User: The target is a helix-turn-helix domain protein from Bacillales, possibly just one domain of it, and the binder is a nanobody. How does the starting design sit?

Target: MVFSEVIKKALETNGITPSELARKTGYSAQYIGDVLKGHRRWNETTLTKACDVLGLEIVIVQKPNADKVS

Starting nanobody: QVQLQESGGGLVQAGGSLRLSCVASGRSISDDETVWFRQAPGKERKFVAAIHEHILIYAESVKGRFTISRDNAKNTVHLQMNSLKPEDTAVYYCHSYDIYTGAHYWGKGTQVTVSS

The predicted pose of the binder on its target:
């Protein structure tokens, strides 16, 4: 579950439900629910929109995934 | 046994800088979702910054002032804190989440105190 714990904590802190996050990001409630449960991966676009709604800054650094090397 | 140990806290004047380190032992945290939280007295624990792979996430209140980074060779995650303010005063906790097993690991925390 990549980033789901961070986003869940931000939802609690902001008092925002997963359904409200879906509405504000333009994604379905089903899709948002699936990524929060770890049934789907976050992608950069979805994660960026969620962070915008939650007042979080997202920064993308070094595009290659270090897992492939180590 | 897996352990996380925070260091680098202390007393600093407003406008100053501190660098926190979270060193892991017992397993590699290079693939983990690693998060800094902070908790001020009488307040709920709050998100500060997170790192996983090439993605960094910051709370708006620390944007532009704090930088999270990872040193995989030293199995360490850092939090560089610049332009510190009295409202940054808190105990800072390192949390690491193993995405493969679902295990959670916490450090004991390090105190950061920013005087005006």
């Amino acid at each position: 579950m990549v980033f789901s714990e961070v986003i869940k904590k931000a939802l609690e802190t902001n008092g925002i439900t997963p359904s409200e996050l879906a509405r504000k990001t333009g994604y379905s409630a089903q899709y948002i629910g699936d990524v929060l449960k770890g049934h789907r991966r976050w992608n950069e676009t979805t994660l960026t929109k969620a962070c915008d709604v939650l007042g979080l800054e997202i920064v993308i650094v070094q595009k290659p995934n270090a897992d492939k090397v180590s | 046994q897996v352990q996380l140990q925070e260091s680098g806290g202390g007393l600093v004047q407003a406008g100053g800088s501190l660098r926190l380190s979270c060193v892991a032992s017992g397993r590699s945290i290079s693939d983990d979702e690693t998060v800094w939280f902070r908790q001020a007295p009488g307040k709920e624990r709050k998100f500060v910054a997170a790192i996983h792979e090439h993605i960094l996430i910051y709370a708006e209140s620390v944007k532009g002032r704090f930088t999270i980074s990872r040193d995989n060779a030293k199995n360490t995650v850092h939090l560089q804190m610049n332009s510190l303010k009295p409202e940054d005063t808190a105990v800072y906790y390192c949390h690491s989440y193993d995405i493969y097993t679902g295990a959670h690991y916490w450090g004991k925390g390090t105190q950061v105190t920013v005087s005006s």

Reply: Every structure and binding outcome here is computed, and none is measured. Numbering runs sequentially along each chain, not by an antibody scheme. CDR2 lies along a target strand, with binder His54, Leu56 and Tyr58 making backbone hydrogen bonds to target Val61, Val59 and Glu57. Binder His52, Ile55 and Ile57 gather around target Phe3, while Glu33 in CDR1 meets the target's N-terminus.

User: Is the Leu56Tyr and Tyr58Lys variant predicted to bind more tightly than the start?

Reply: No, less tightly, and it has no reliable placement. Both original residues cover target Val59. Lysine may cover that greasy surface poorly, though either substitution could be responsible.

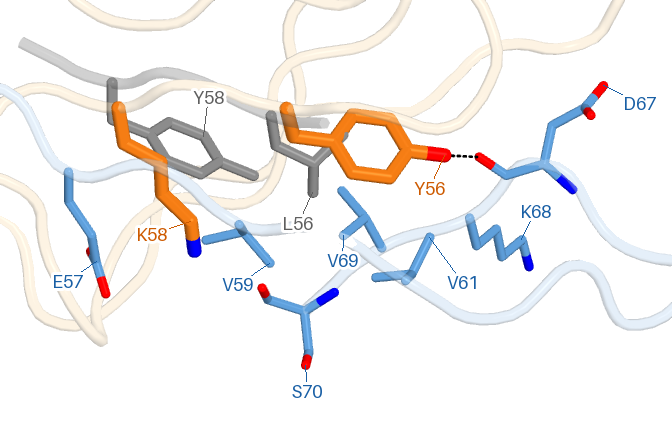
Leu56Tyr and Tyr58Lys near target Glu57, Val59 and Val61, with old side chains gray, new ones orange and target residues blue. Each close-up shows one of several predicted models, with close polar atoms joined by dashes; the discussion ignores those that don't recur across predictions.

User: Briefly, His52Phe with Glu53Asp, and predicted binding?

Reply: They impair it. In the current lead, binder His52 rests on target Phe3, and Glu53 has no lasting contact. The variant's position is too uncertain to show why.

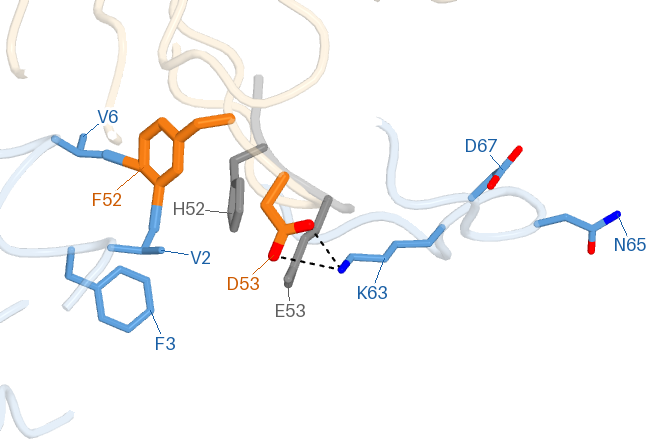
His52Phe and Glu53Asp near target Phe3 and Lys63.

User: How does His54Asn affect the computed thermodynamic favourability of binding?

Reply: It is essentially unaffected. Asparagine keeps histidine's backbone pairing and packing with target Val61 and adds a hydrogen bond to that residue's backbone. Binder Glu44 also gains a salt bridge to target Lys9, but these additions bring no clear benefit, so the current lead stays.

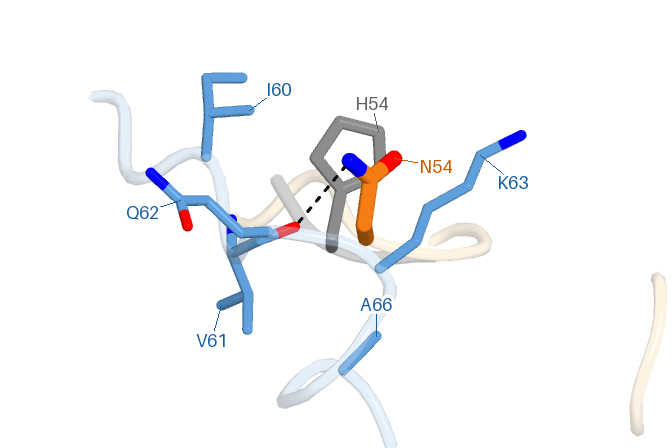
His54Asn beside target Val61 and Lys63.

User: Would His52Glu with Ile55Glu be expected to bind more tightly?

Reply: No, less tightly, with no dependable binding arrangement. Both original residues touch target Phe3, and Ile55 also reaches target Leu47, Ile58 and Ile60. Burying negative charges in this hydrophobic patch is probably costly.

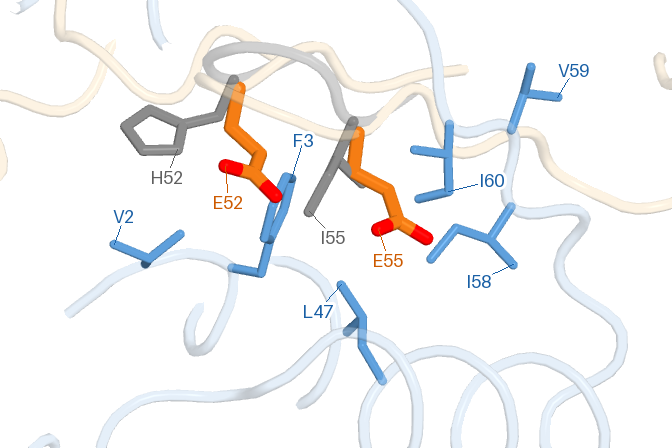
His52Glu and Ile55Glu, overlaid on the earlier design's pose, near target Phe3, Leu47, Ile58 and Ile60.

User: What do Glu53Arg and Tyr100Arg do to predicted binding?

Reply: They impair it, leaving the placement uncertain. Neither binder position, in CDR2 or CDR3, holds a stable contact beforehand, so the contacts offer no explanation.

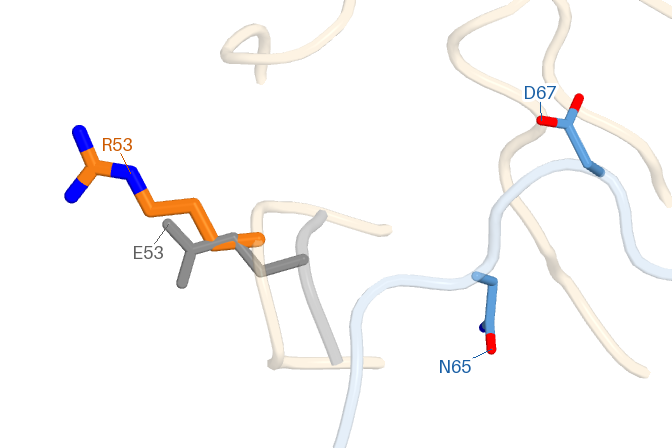
Glu53Arg near target Asn65 and Asp67.

User: How does computed favourability respond to His52Phe with Ile57Leu?

Reply: It goes down, and no trustworthy pose emerges. Binder Ile57 originally nestles among target Phe3, Leu47, Cys51 and Leu56, where leucine's different branching might fit poorly. However, His52Phe has now appeared in two weaker variants and is also suspect.

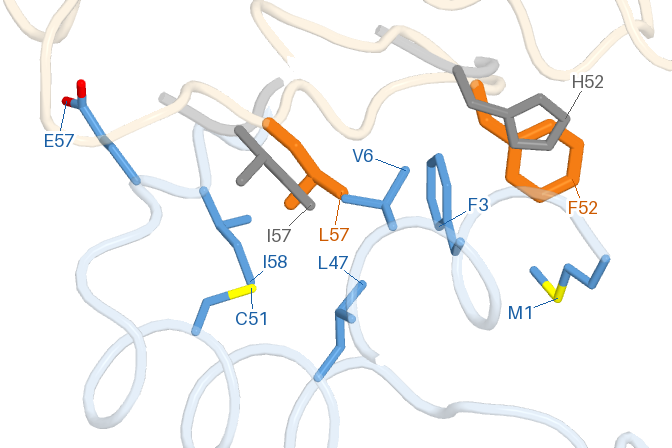
His52Phe and Ile57Leu near target Phe3, Leu47 and Cys51.

User: Does Glu33Leu bind more tightly than the current lead in the predictions?

Reply: Yes, more tightly, and it becomes the current lead. Glutamate touches target Met1 and Val2 and hydrogen-bonds to the backbone of Val2 and Phe3. Leucine gives up those bonds and lies against Val2, Glu5 and Val6 on the target helix. It probably suits the valines better and avoids a like charge near Glu5.

The pose also shifts. Binder Ile57 reaches target Val6, and binder Lys63 forms a salt bridge with target Glu57, while binder His52 leaves target Phe3.

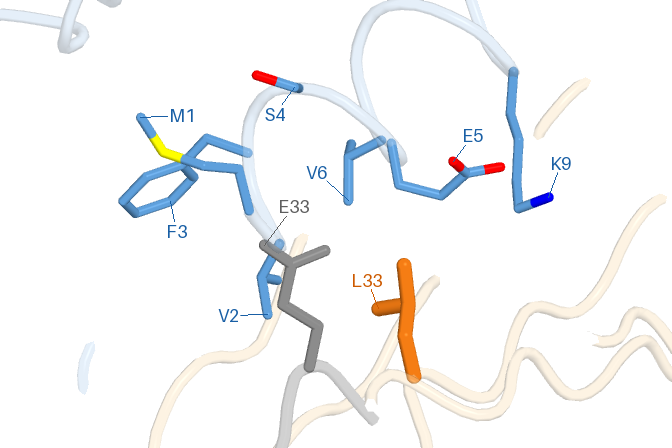
Glu33Leu beside target Val2, Glu5 and Val6.

User: In brief, Leu56Phe with Tyr97Phe, and modelled binding?

Reply: They impair it. In the current lead, binder Leu56 rests on target Val61, and Tyr97 in CDR3 on target Glu5. The variant cannot be placed reliably, so the added bulk and the lost hydroxyl both remain possible causes.

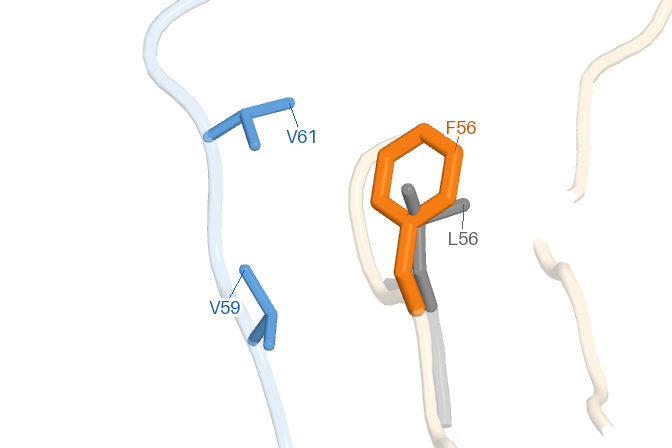
Leu56Phe near target Val59 and Val61.

User: What happens to predicted favourability with Ile57Tyr and Tyr97Asn?

Reply: It stays about the same, so neither is kept. Where isoleucine touches target Val6 and Leu56, tyrosine spans Phe3, Val6 and Ile58. Meanwhile, binder Asn97 only grazes target Glu5 and Lys9, losing the ring's packing on Glu5. A gain and a loss may be cancelling.

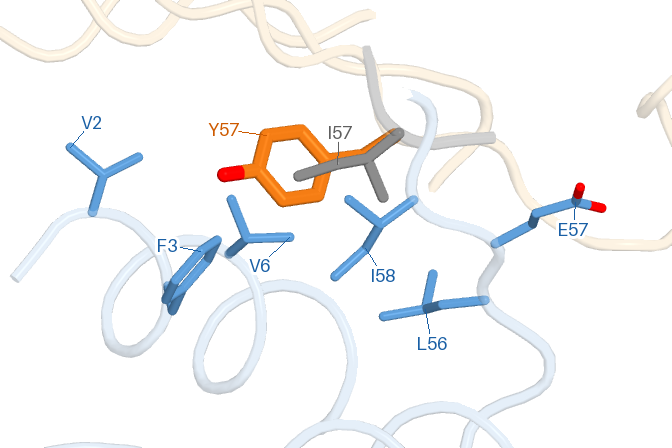
Ile57Tyr among target Phe3, Val6 and Ile58.

User: Is tighter binding predicted for Ile55Val with Ile57Phe?

Reply: Yes, and this becomes the current lead. Binder Phe57 spreads across target Val2, Phe3, Val6 and Ile58, a wider hydrophobic patch than isoleucine covers. Binder residue 55 goes from packing on target Phe3 to just brushing Phe3, Ile58 and Val59. The smaller valine may make room for the ring, but neither substitution is tested alone.

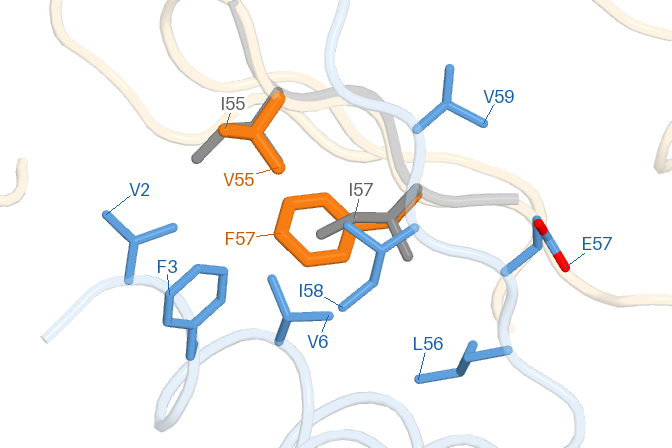
Ile55Val and Ile57Phe near target Val2, Phe3, Val6 and Ile58.

User: Briefly, Leu56Phe alone, and expected binding?

Reply: It impairs it. The ring retains the backbone bond to target Val59 and extends packing from target Val61 to Val59 and Ser70. Other contacts appear too, including a hydrogen bond from binder His95 to target Lys9. These gains don't explain the decline, and they show that more contact need not mean a better design.

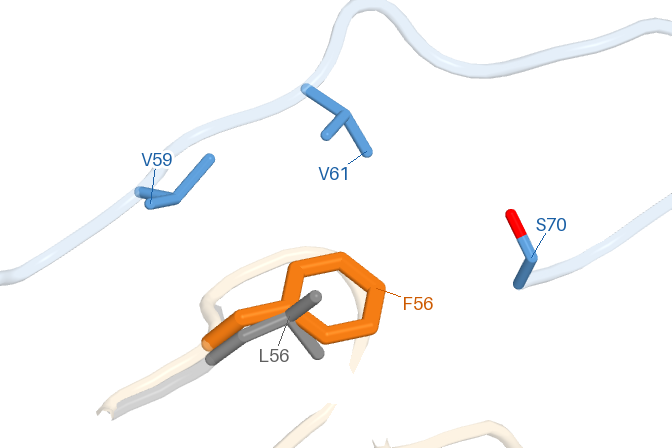
Leu56Phe beside target Val59, Val61 and Ser70.

User: How do Phe57Met and His95Trp affect computed favourability?

Reply: It drops sharply, with no credible docking arrangement. Flexible methionine may fill the patch around target Phe3 less well than a ring, and tryptophan may crowd the spot where binder His95 meets target Lys9. Their effects cannot be separated.

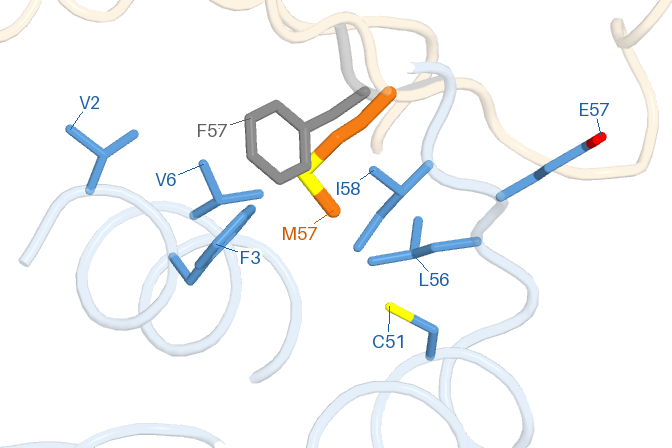
Phe57Met near target Val2, Phe3, Val6 and Ile58.

User: Does Tyr58Trp with Ile99Thr bind more tightly in the models?

Reply: No, less tightly. Tryptophan preserves the backbone bond to target Glu57 but loses tyrosine's packing on target Val59. Binder residue 99 only skims target Val2 either way, so the lost packing is the likelier cause.

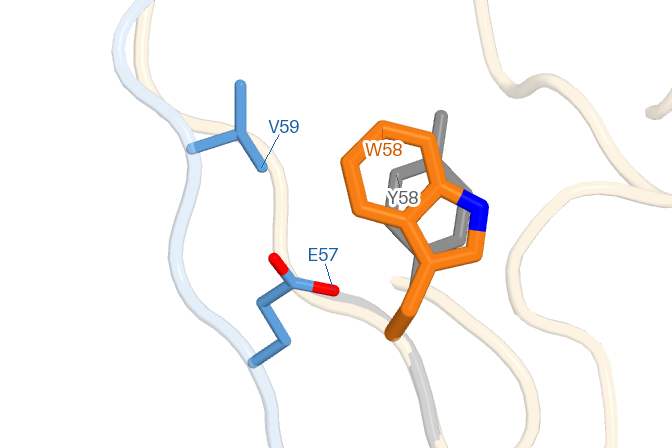
Tyr58Trp beside target Glu57 and Val59.

User: What about Leu33Pro with Tyr97Pro, and predicted binding?

Reply: They impair it severely, and the pose is unresolved. Both original residues lean on target Glu5, and Leu33 also on target Val6. Proline restricts the backbone and lacks an amide hydrogen, so it may distort these loops as well as removing their packing.

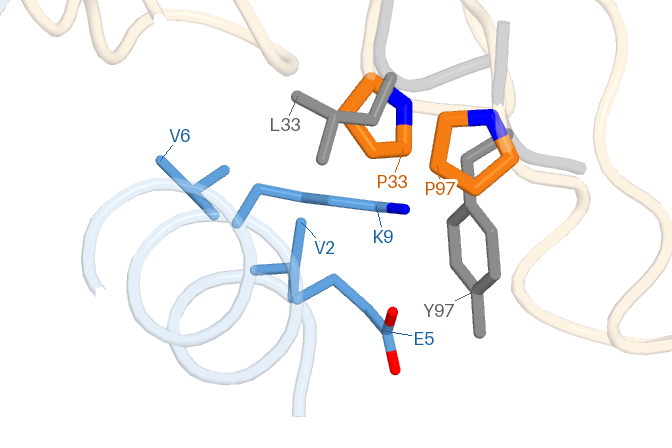
Leu33Pro and Tyr97Pro near target Glu5 and Val6.

User: How is modelled favourability affected by Leu56Tyr and Ala59Arg?

Reply: It falls steeply. Tyrosine keeps the backbone bond to target Val59 and packs on Val59 as well as Val61. Arginine, like alanine, hardly reaches target Gly55 and Leu56, and binder His104 gains a hydrogen bond to target Lys9. The contacts don't account for the fall, although every variant with a ring at binder position 56 has fared worse.

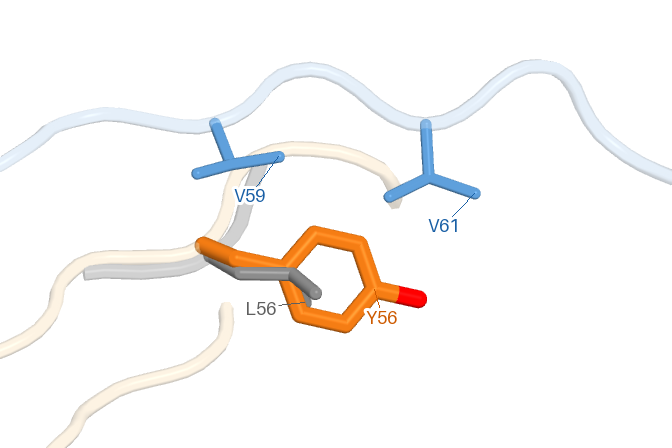
Leu56Tyr beside target Val59 and Val61.

User: Is Phe57Glu with Tyr97Leu expected to bind more tightly than the current lead?

Reply: No, far less tightly, and it finds no convincing placement. Glutamate puts a charge where binder Phe57 covers target Val2, Phe3, Val6 and Ile58, which is probably costly. Replacing binder Tyr97 against target Glu5 may contribute.

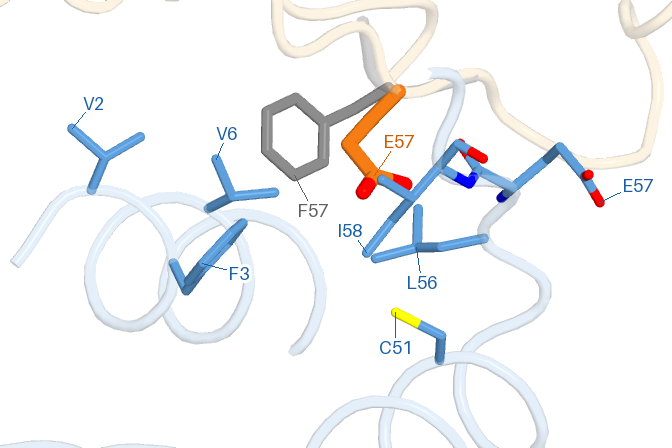
Phe57Glu, overlaid on the earlier design's pose, near target Val2, Phe3, Val6 and Ile58.

User: Briefly, His54Asn with Tyr58Phe, and predicted binding?

Reply: They improve it greatly, giving a new current lead. Asparagine keeps histidine's backbone pairing with target Val61 and its contact with target Lys63, adding packing on Val61 and another hydrogen bond to its backbone. Binder Phe58 retains tyrosine's backbone bond to target Glu57 and its packing on target Val59. The salt bridge from binder Lys63 to target Glu57 disappears.

His54Asn alone makes little difference in the starting design, so the gain may come from removing the hydroxyl, from the combination, or from asparagine's new surroundings.

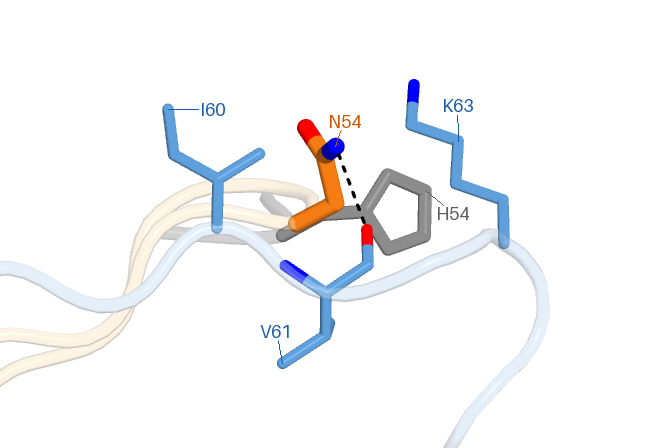
His54Asn beside target Val61 and Lys63.

User: Which design is best overall?

Reply: That one, carrying Glu33Leu, His54Asn, Ile55Val, Ile57Phe and Tyr58Phe. It is predicted to bind far better than the start, though its modelled interface is only moderately certain.

Final nanobody: QVQLQESGGGLVQAGGSLRLSCVASGRSISDDLTVWFRQAPGKERKFVAAIHENVLFFAESVKGRFTISRDNAKNTVHLQMNSLKPEDTAVYYCHSYDIYTGAHYWGKGTQVTVSS

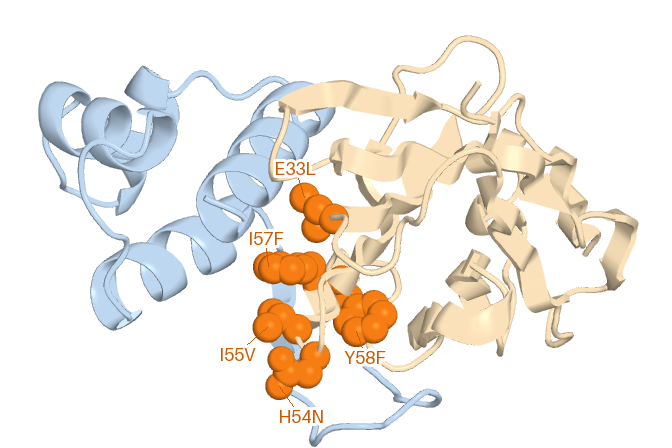
The final complex, with the target pale blue, the binder pale orange and side chains that differ from the start as orange spheres.

User: What does this target want from a binder?

Reply: The predictions favor a CDR2 that pairs with the target strand, using the backbones of binder residues 54, 56 and 58 against target Val61, Val59 and Glu57, extended by binder Glu60 against target Gly55. The preferred side chains are asparagine at 54 together with phenylalanine at 58, and leucine at 56.

They also favor hydrophobic cover for the target's N-terminal helix: leucine at binder position 33 against target Glu5 and Val6, and phenylalanine at 57, accompanied by valine at 55, against target Val2, Phe3, Val6 and Ile58. Binder Phe37, Phe47, His95 and Tyr97 add support along that helix.

They disfavor an aromatic ring at binder position 56. With less certainty, since these substitutions come in pairs, they argue against charges at 52, 55, 57 or 58, phenylalanine at 52, methionine at 57, tryptophan at 58 or 95, and proline at 33 or 97.